Client: The target is a YraN family protein, with this sequence: MARWIWWIMGVMHLICHRIYVRHVKTLSLNRMHSSTSYSKGLFAEFLARMYLRMHGCRIIKSRYITGRNTNRAEIDIIARYKDTLIFIEVKRRNNLQCAWDAITPTQAVRLRRAAETYIITHNWRGDARFDAIMVCGWKIHWIKNAI

The starting minibinder is: QEEDEAFAAAFNLDDDELEEYFIKFFRLLLRLFKEGKPEKAKKIVEKIRSAPDKEIIAFLMKISKQ

Predicted structure:
């Protein structure tokens, strides 16, 4: 069971990355849109969402933005597993010997603020936690309770 | 460059549409493994790996309509 999950992730990376990169390149040419870093972040978030789905999570929201101006905060992924809401920061790293990357205190404050807004606005009464997903090439490291 | 523009014109997709196609492909592979048909899943992947991107996208769109 676990082995064929990794086989599927490898296939998704091999096939989907190629098409996704071409798709993003085409959009950049047409819109004068821009950053290689931006498109790599989008693909990392896609891989994280797929990985979460393979582990039984439902994706509730992507790129949840709250607040205005200097109080703006963003959560990369909001997922649900049973009665637990999971607020997720996705971190992308280059393929060199991927190291665990901690959520900084500043990021943690922003994540908590955005999560509180989501919980209040949607009247969520279940459990909640904060996770991080580090994407290094095609490898996924899911750090539970990262805050 | 001209190939990239033709690619975009043929498949006017946004990111959500493309992701939905990828999800349905993933679910097809998962279903085949659960049904005890891993060799069929492997044959599909082998065929797609060597195909041009346009053919891969056309295939993904075809299975999404089922």
């Amino acid at each position: 069971m676990a082995r064929w999950i990794w086989w599927i992730m490898g296939v998704m990376h091999l096939i989907c990355h190629r098409i996704y990169v071409r798709h993003v390149k085409t959009l950049s040419l047409n819109r004068m849109h821009s950053s290689t870093s931006y498109s790599k972040g989008l693909f990392a978030e896609f891989l994280a969402r797929m990985y979460l789905r393979m582990h039984g999570c439902r994706i509730i929201k992507s790129r949840y933005i709250t607040g205005r101006n200097t109080n703006r905060a963003e959560i990369d992924i909001i997922a649900r597993y049973k009665d637990t809401l999971i607020f997720i920061e996705v971190k992308r790293r280059n393929n060199l010997q991927c190291a665990w990357d901690a959520i900084t205190p500043t990021q943690a404050v922003r994540l908590r603020r955005a999560a509180e807004t989501y919980i209040i606005t949607h009247n969520w009464r279940g459990d909640a936690r904060f996770d991080a997903i580090m994407v290094c090439g095609w490898k996924i490291h899911w750090i539970k309770n990262a805050i | 460059q001209e190939e990239d523009e033709a690619f975009a014109a043929a498949f006017n997709l946004d990111d959500d549409e493309l992701e939905e196609y990828f999800i349905k492909f993933f679910r097809l592979l998962l279903r085949l493994f659960k049904e005890g048909k891993p060799e069929k899943a492997k044959k599909i992947v082998e065929k797609i790996r060597s195909a041009p991107d346009k053919e891969i996208i056309a295939f993904l769109m075809k299975i999404s309509k089922q």

Consultant: All structures and binding effects here are computed estimates, untested by experiment.

Client: What does E19Y+F22V, in the binder's second helix, do?

Consultant: Predicted affinity decreases, so the starting design stays. Binder E19 originally forms salt bridges with target R49 and R53, while binder F22 nestles against target M12, C16, I19 and F46. Losing the charge or the ring could matter, but the candidate cannot be placed reliably on the target.

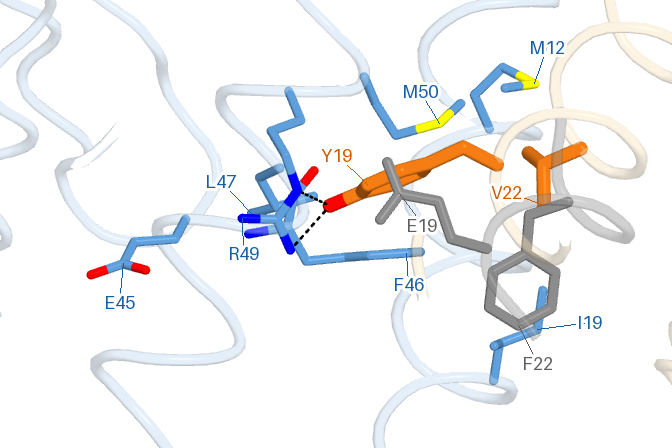
E19Y+F22V near target I19, F46 and R49, with old side chains gray, new ones orange and target residues blue. Throughout, dashed lines are the polar contacts of just the one model drawn; some don't hold up in repeat predictions, and the text doesn't count them.

Client: And F26L, further along that helix?

Consultant: It ranks far higher and becomes the best design so far. Leucine keeps the ring's contacts with target M12, M50 and M54 but gives up I8. Binder F25, L30 and F33 gain contacts, suggesting that a smaller side chain lets the helix settle better.

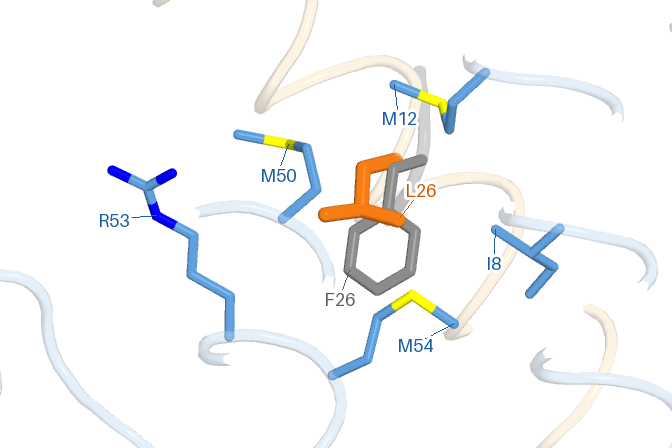
F26L among target I8, M12, M50 and M54.

Client: What about L26M+I56W, in the second and fourth helices?

Consultant: Predicted affinity falls sharply. Methionine reaches target I8 and V11 but leaves M50, and tryptophan adds target R18 to the existing I19 contact. Meanwhile, binder D15 and L18 lose hold of target H23. Either replacement might be shifting the binder.

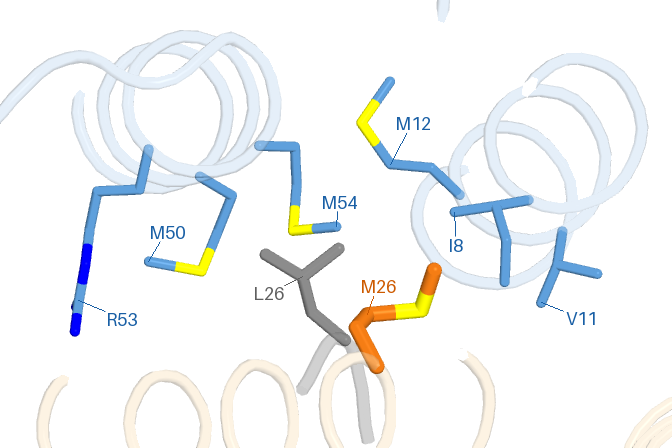
L26M with target I8, V11, M12, M50 and M54.

Client: How does D14T+I23E fare, in the first loop and second helix?

Consultant: Predicted binding is improved, and both are carried forward. Binder position 14 only grazes target H23 either way. At 23, isoleucine lies against target M50 and R53, whereas glutamate leaves M50 and forms a salt bridge with R53. That pairing is plausibly helpful, though the replacements are not separated.

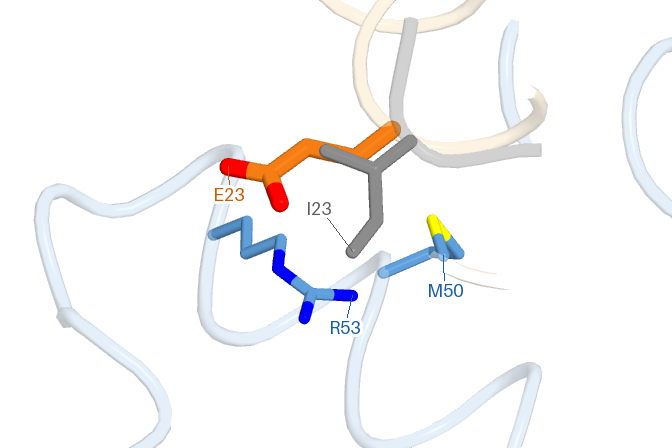
I23E beside target M50 and R53.

Client: What happens with L26F+K42R, in the second and third helices?

Consultant: This candidate ranks far lower. Phenylalanine regains target I8 but loses R53 and M54, and arginine only brushes target W7, where lysine rested. Binder F25 also loses target M12 and I15, possibly because the larger neighbor displaces it.

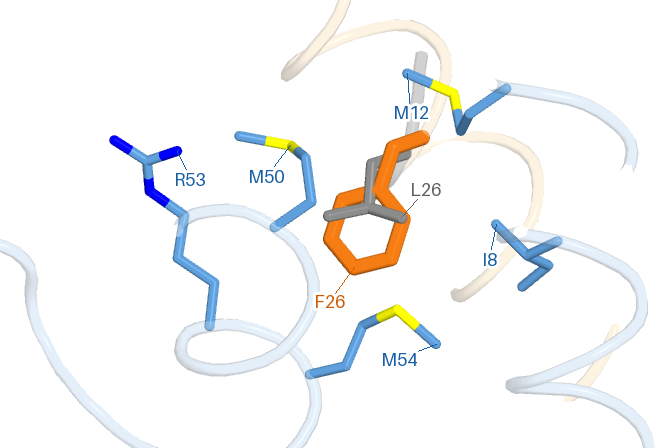
L26F amid target I8, M12, R53 and M54.

Client: And F22Y+E23M, both in the second helix?

Consultant: Predicted binding is greatly reduced, and no trustworthy arrangement emerges. Tyrosine adds a hydroxyl where binder F22 meets the largely nonpolar target C16, I19, Y20 and F46. Methionine removes the charge paired with target R53. Either could be responsible.

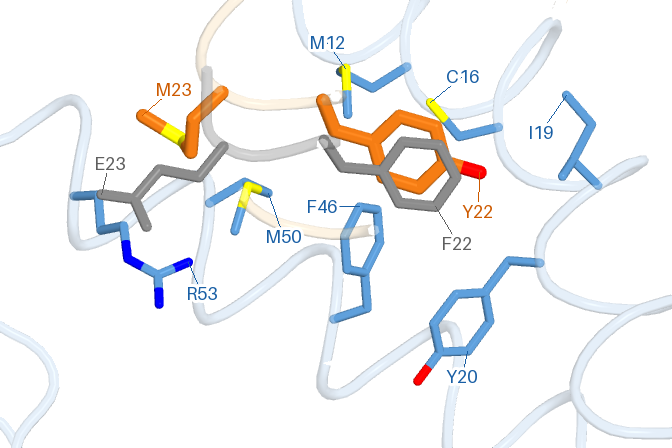
F22Y+E23M with target C16, I19, Y20, F46 and R53.

Client: What does F33V do, near that helix's end?

Consultant: Predicted binding is essentially unchanged, and F33 stays. The ring touches target W4, W7 and I8, while valine touches target M1 and W4. New contacts from binder K34, P38 and K42 to this end of the target may compensate.

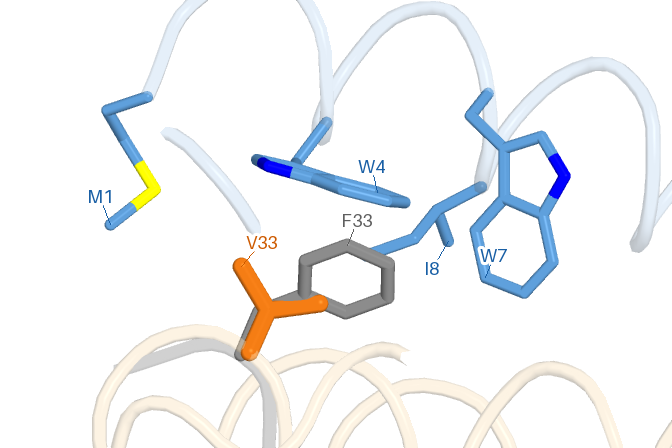
F33V near target M1, W4, W7 and I8.

Client: How about F25K, in the middle of the helix?

Consultant: Predicted affinity decreases steeply. Binder F25 covers target V11, M12 and I15, a hydrophobic patch where burying a charge would probably be costly. That remains an inference, since the lysine candidate has no dependable modeled complex.

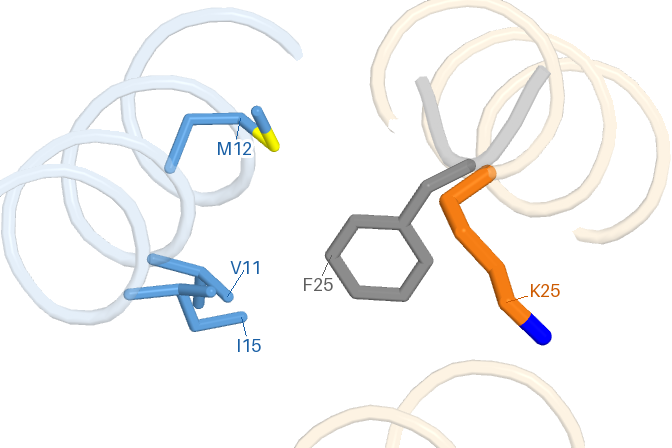
F25K with target V11, M12 and I15.

Client: What comes of R27N+L30V, also in the second helix?

Consultant: Predicted affinity rises, making this the best design so far. Binder R27 sits near target R53, another positive charge, while asparagine makes no lasting contact. Valine keeps leucine's contacts with target W4 and M54 but drops I8, and binder I56 gains target I15. Less repulsion, a better fit or both could explain it.

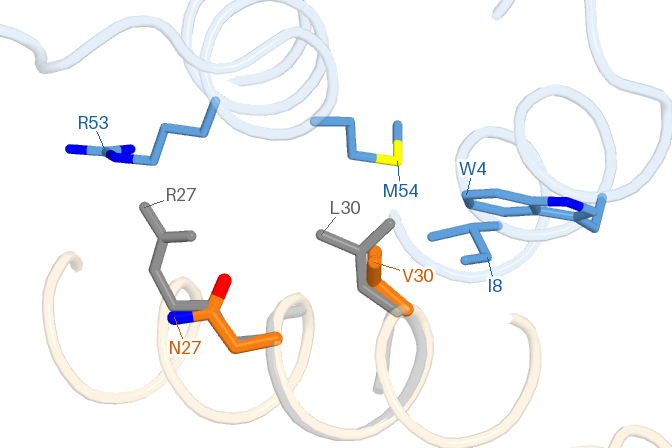
R27N+L30V alongside target W4, I8, R53 and M54.

Client: What does F33V do on this background?

Consultant: It ranks about level and is not kept. Valine again trades target W7 and I8 for M1 while retaining W4, and binder I56 slips off target I15. The large ring appears dispensable here.

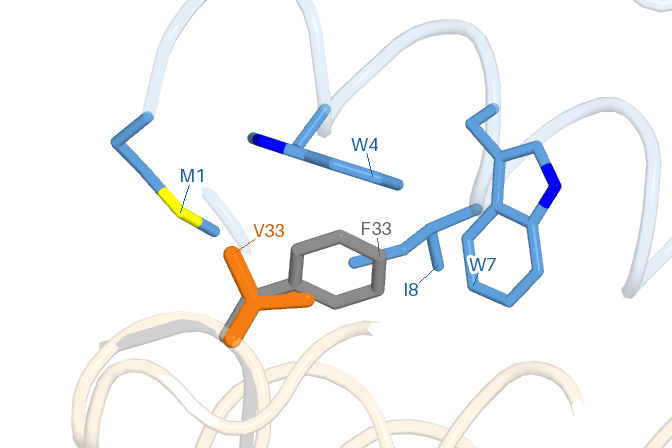
F33V beside target M1, W4, W7 and I8.

Client: And K42R alone, in the third helix?

Consultant: Predicted affinity holds steady, and lysine stays. Both long, positive side chains lie against target W7. This points toward L26F as the trouble in their earlier pairing, although the background has since changed.

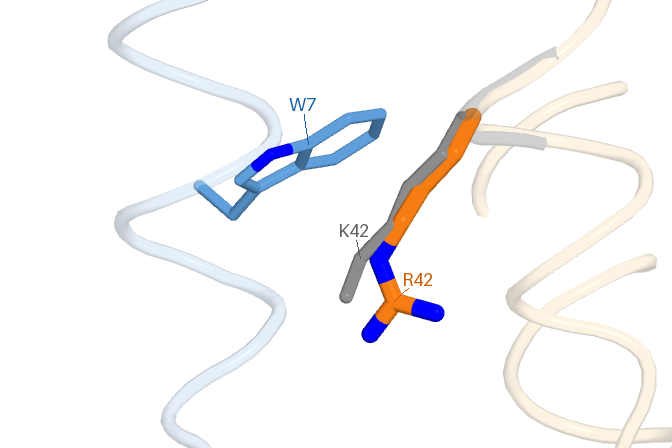
K42R next to target W7.

Client: What about E5Q, in the first helix?

Consultant: The ranking hardly moves, so E5 remains. Glutamate has no consistent partner, and glutamine merely skims target L29. Elsewhere, binder L29 gains target V11 while binder I56 loses target I15. Position 5 seems peripheral.

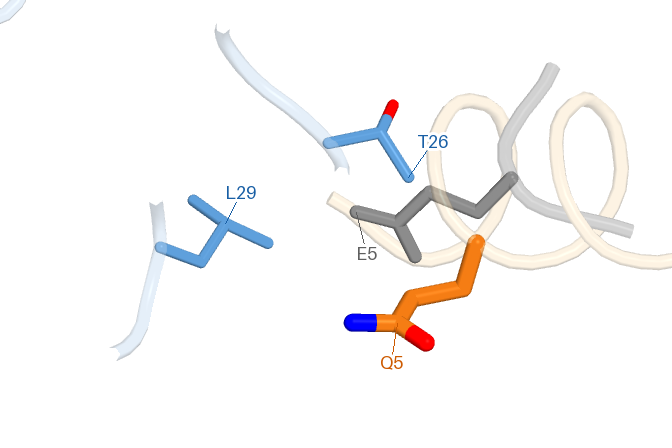
E5Q with target T26 and L29.

Client: How does L18M fare, early in the second helix?

Consultant: Predicted binding is about the same, and leucine is retained. Either side chain leans on target H23, consistent with their similar size and nonpolar character.

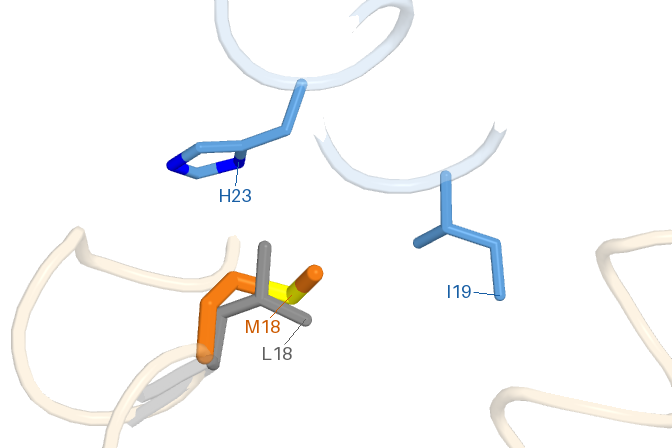
L18M near target I19 and H23.

Client: And L26F+P52S, the latter in the loop before the fourth helix?

Consultant: There is a large fall in predicted affinity. Proline and serine both scarcely reach target R18. Phenylalanine adds target I8 and R53 to leucine's contacts, but binder E19 loses its salt bridge to target R53, and binder E23 no longer rests against that arginine. The ring may be disturbing this charged cluster.

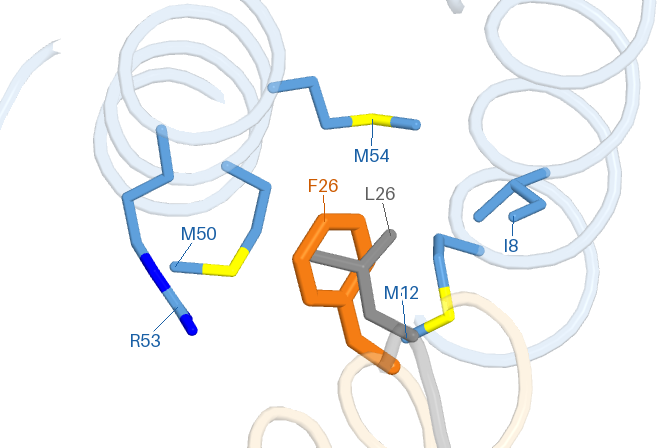
L26F among target I8, M12, M50, R53 and M54.

Client: What does E19D do, back in the second helix?

Consultant: It ranks far below the best design so far. Glutamate pairs with target R49 and R53, whereas aspartate holds only R49. The charge is the same, so the shorter reach is the likely cause.

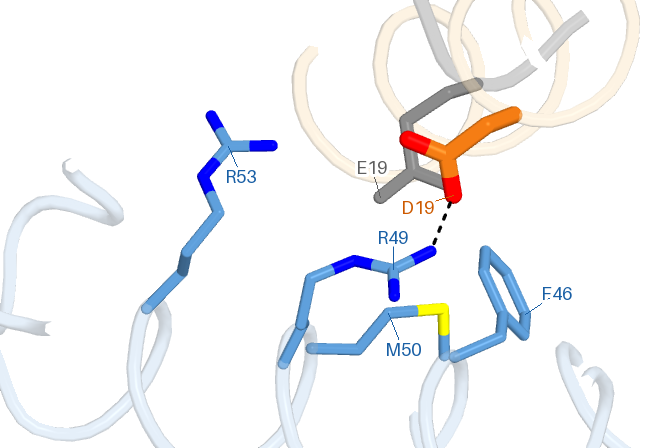
E19D with target R49 and R53.

Client: What about L26F+V45A, in the second and third helices?

Consultant: Predicted binding is strongly reduced. Alanine keeps valine's contacts with target W7 and V11. Phenylalanine again reaches target I8 and R53 as binder E19 loses its bridge to that arginine. The recurring pattern implicates the ring, though a cost from alanine cannot be excluded.

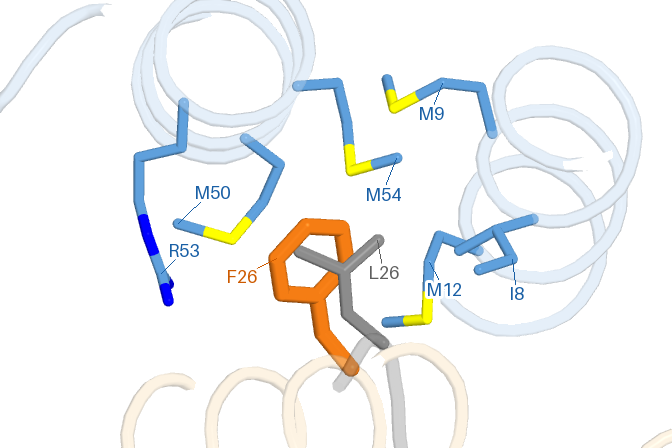
L26F near target I8, M12, M50, R53 and M54.

Client: And L29I, in the binder's second helix?

Consultant: Predicted affinity decreases greatly. Both side chains touch target I8, so the contacts do not explain it. Isoleucine branches closer to the backbone, which might fit this helical position poorly.

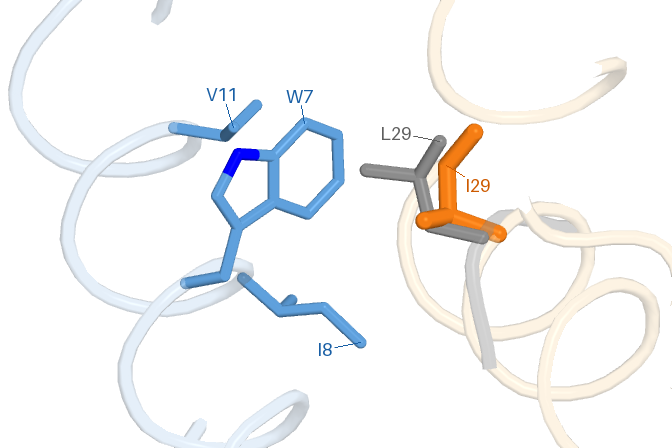
Binder L29I with target W7, I8 and V11.

Client: How does F25L+F33V fare, in the same helix?

Consultant: The candidate ranks much lower. Binder F25 contacts target V11 and M12, but leucine only grazes M12. Valine keeps target W4 without W7 or I8, and binder L29 also loses target I8. Since F33V alone is neutral, F25L or the combination probably does the damage.

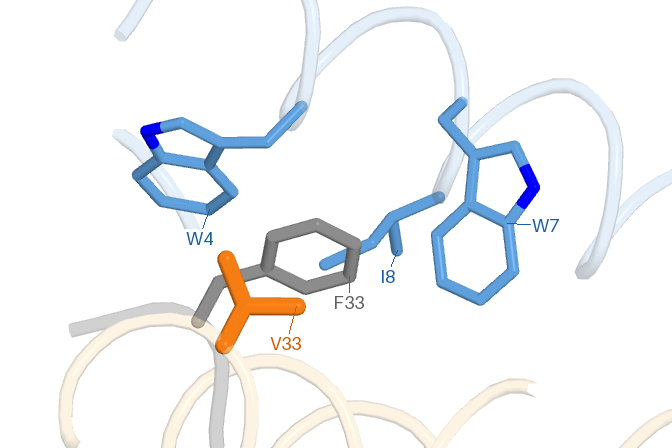
F33V alongside target W4, W7 and I8.

Client: And E23Q, also in that helix?

Consultant: Predicted binding is effectively unchanged, so E23 stays. Glutamine still lies against target R53, with a hydrogen bond replacing the salt bridge, and binder E19 gains target F46. A neutral polar partner seems sufficient here.

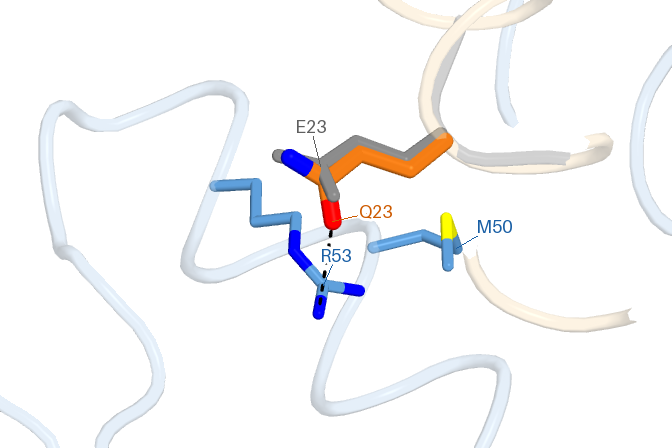
E23Q beside target M50 and R53.

Client: Which design is best overall?

Consultant: The one carrying D14T+I23E+F26L+R27N+L30V, which ranks far higher than the start and has a confidently predicted interface: QEEDEAFAAAFNLTDDELEEYFEKFLNLLVRLFKEGKPEKAKKIVEKIRSAPDKEIIAFLMKISKQ

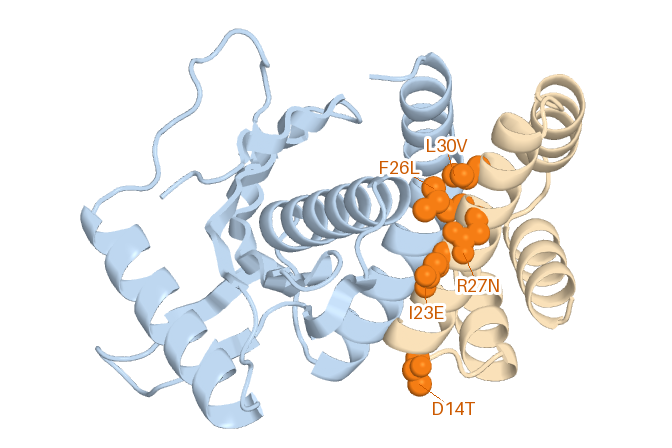
The whole final complex, with the target pale blue, the binder pale orange and side chains that differ from the start as orange spheres.

Client: What does this target want from a binder?

Consultant: The predictions favor a closely fitted hydrophobic face on the binder's second helix. That means phenylalanine at 25 against target V11 and M12, leucine at 26 against target M12, M50 and M54, and leucine at 29 against target I8. Phenylalanine at 22 also looks important, though it is only replaced alongside other changes. Binder positions 30 and 33 accommodate valine.

Beside that face, target R49 and R53 favor glutamate's reach at binder position 19, with glutamate or glutamine at 23 and possibly no positive charge at 27. Binder D4 and D53 supply further salt bridges around target R18 and R22, and binder V45, I48, I56 and I57 extend the nonpolar surface, though their individual contributions are not isolated.

The predictions argue against a ring at binder position 26, lysine or probably a smaller side chain at 25, a shorter acid at 19 and isoleucine at 29. At these positions, even a chemically similar replacement can sharply lower predicted affinity.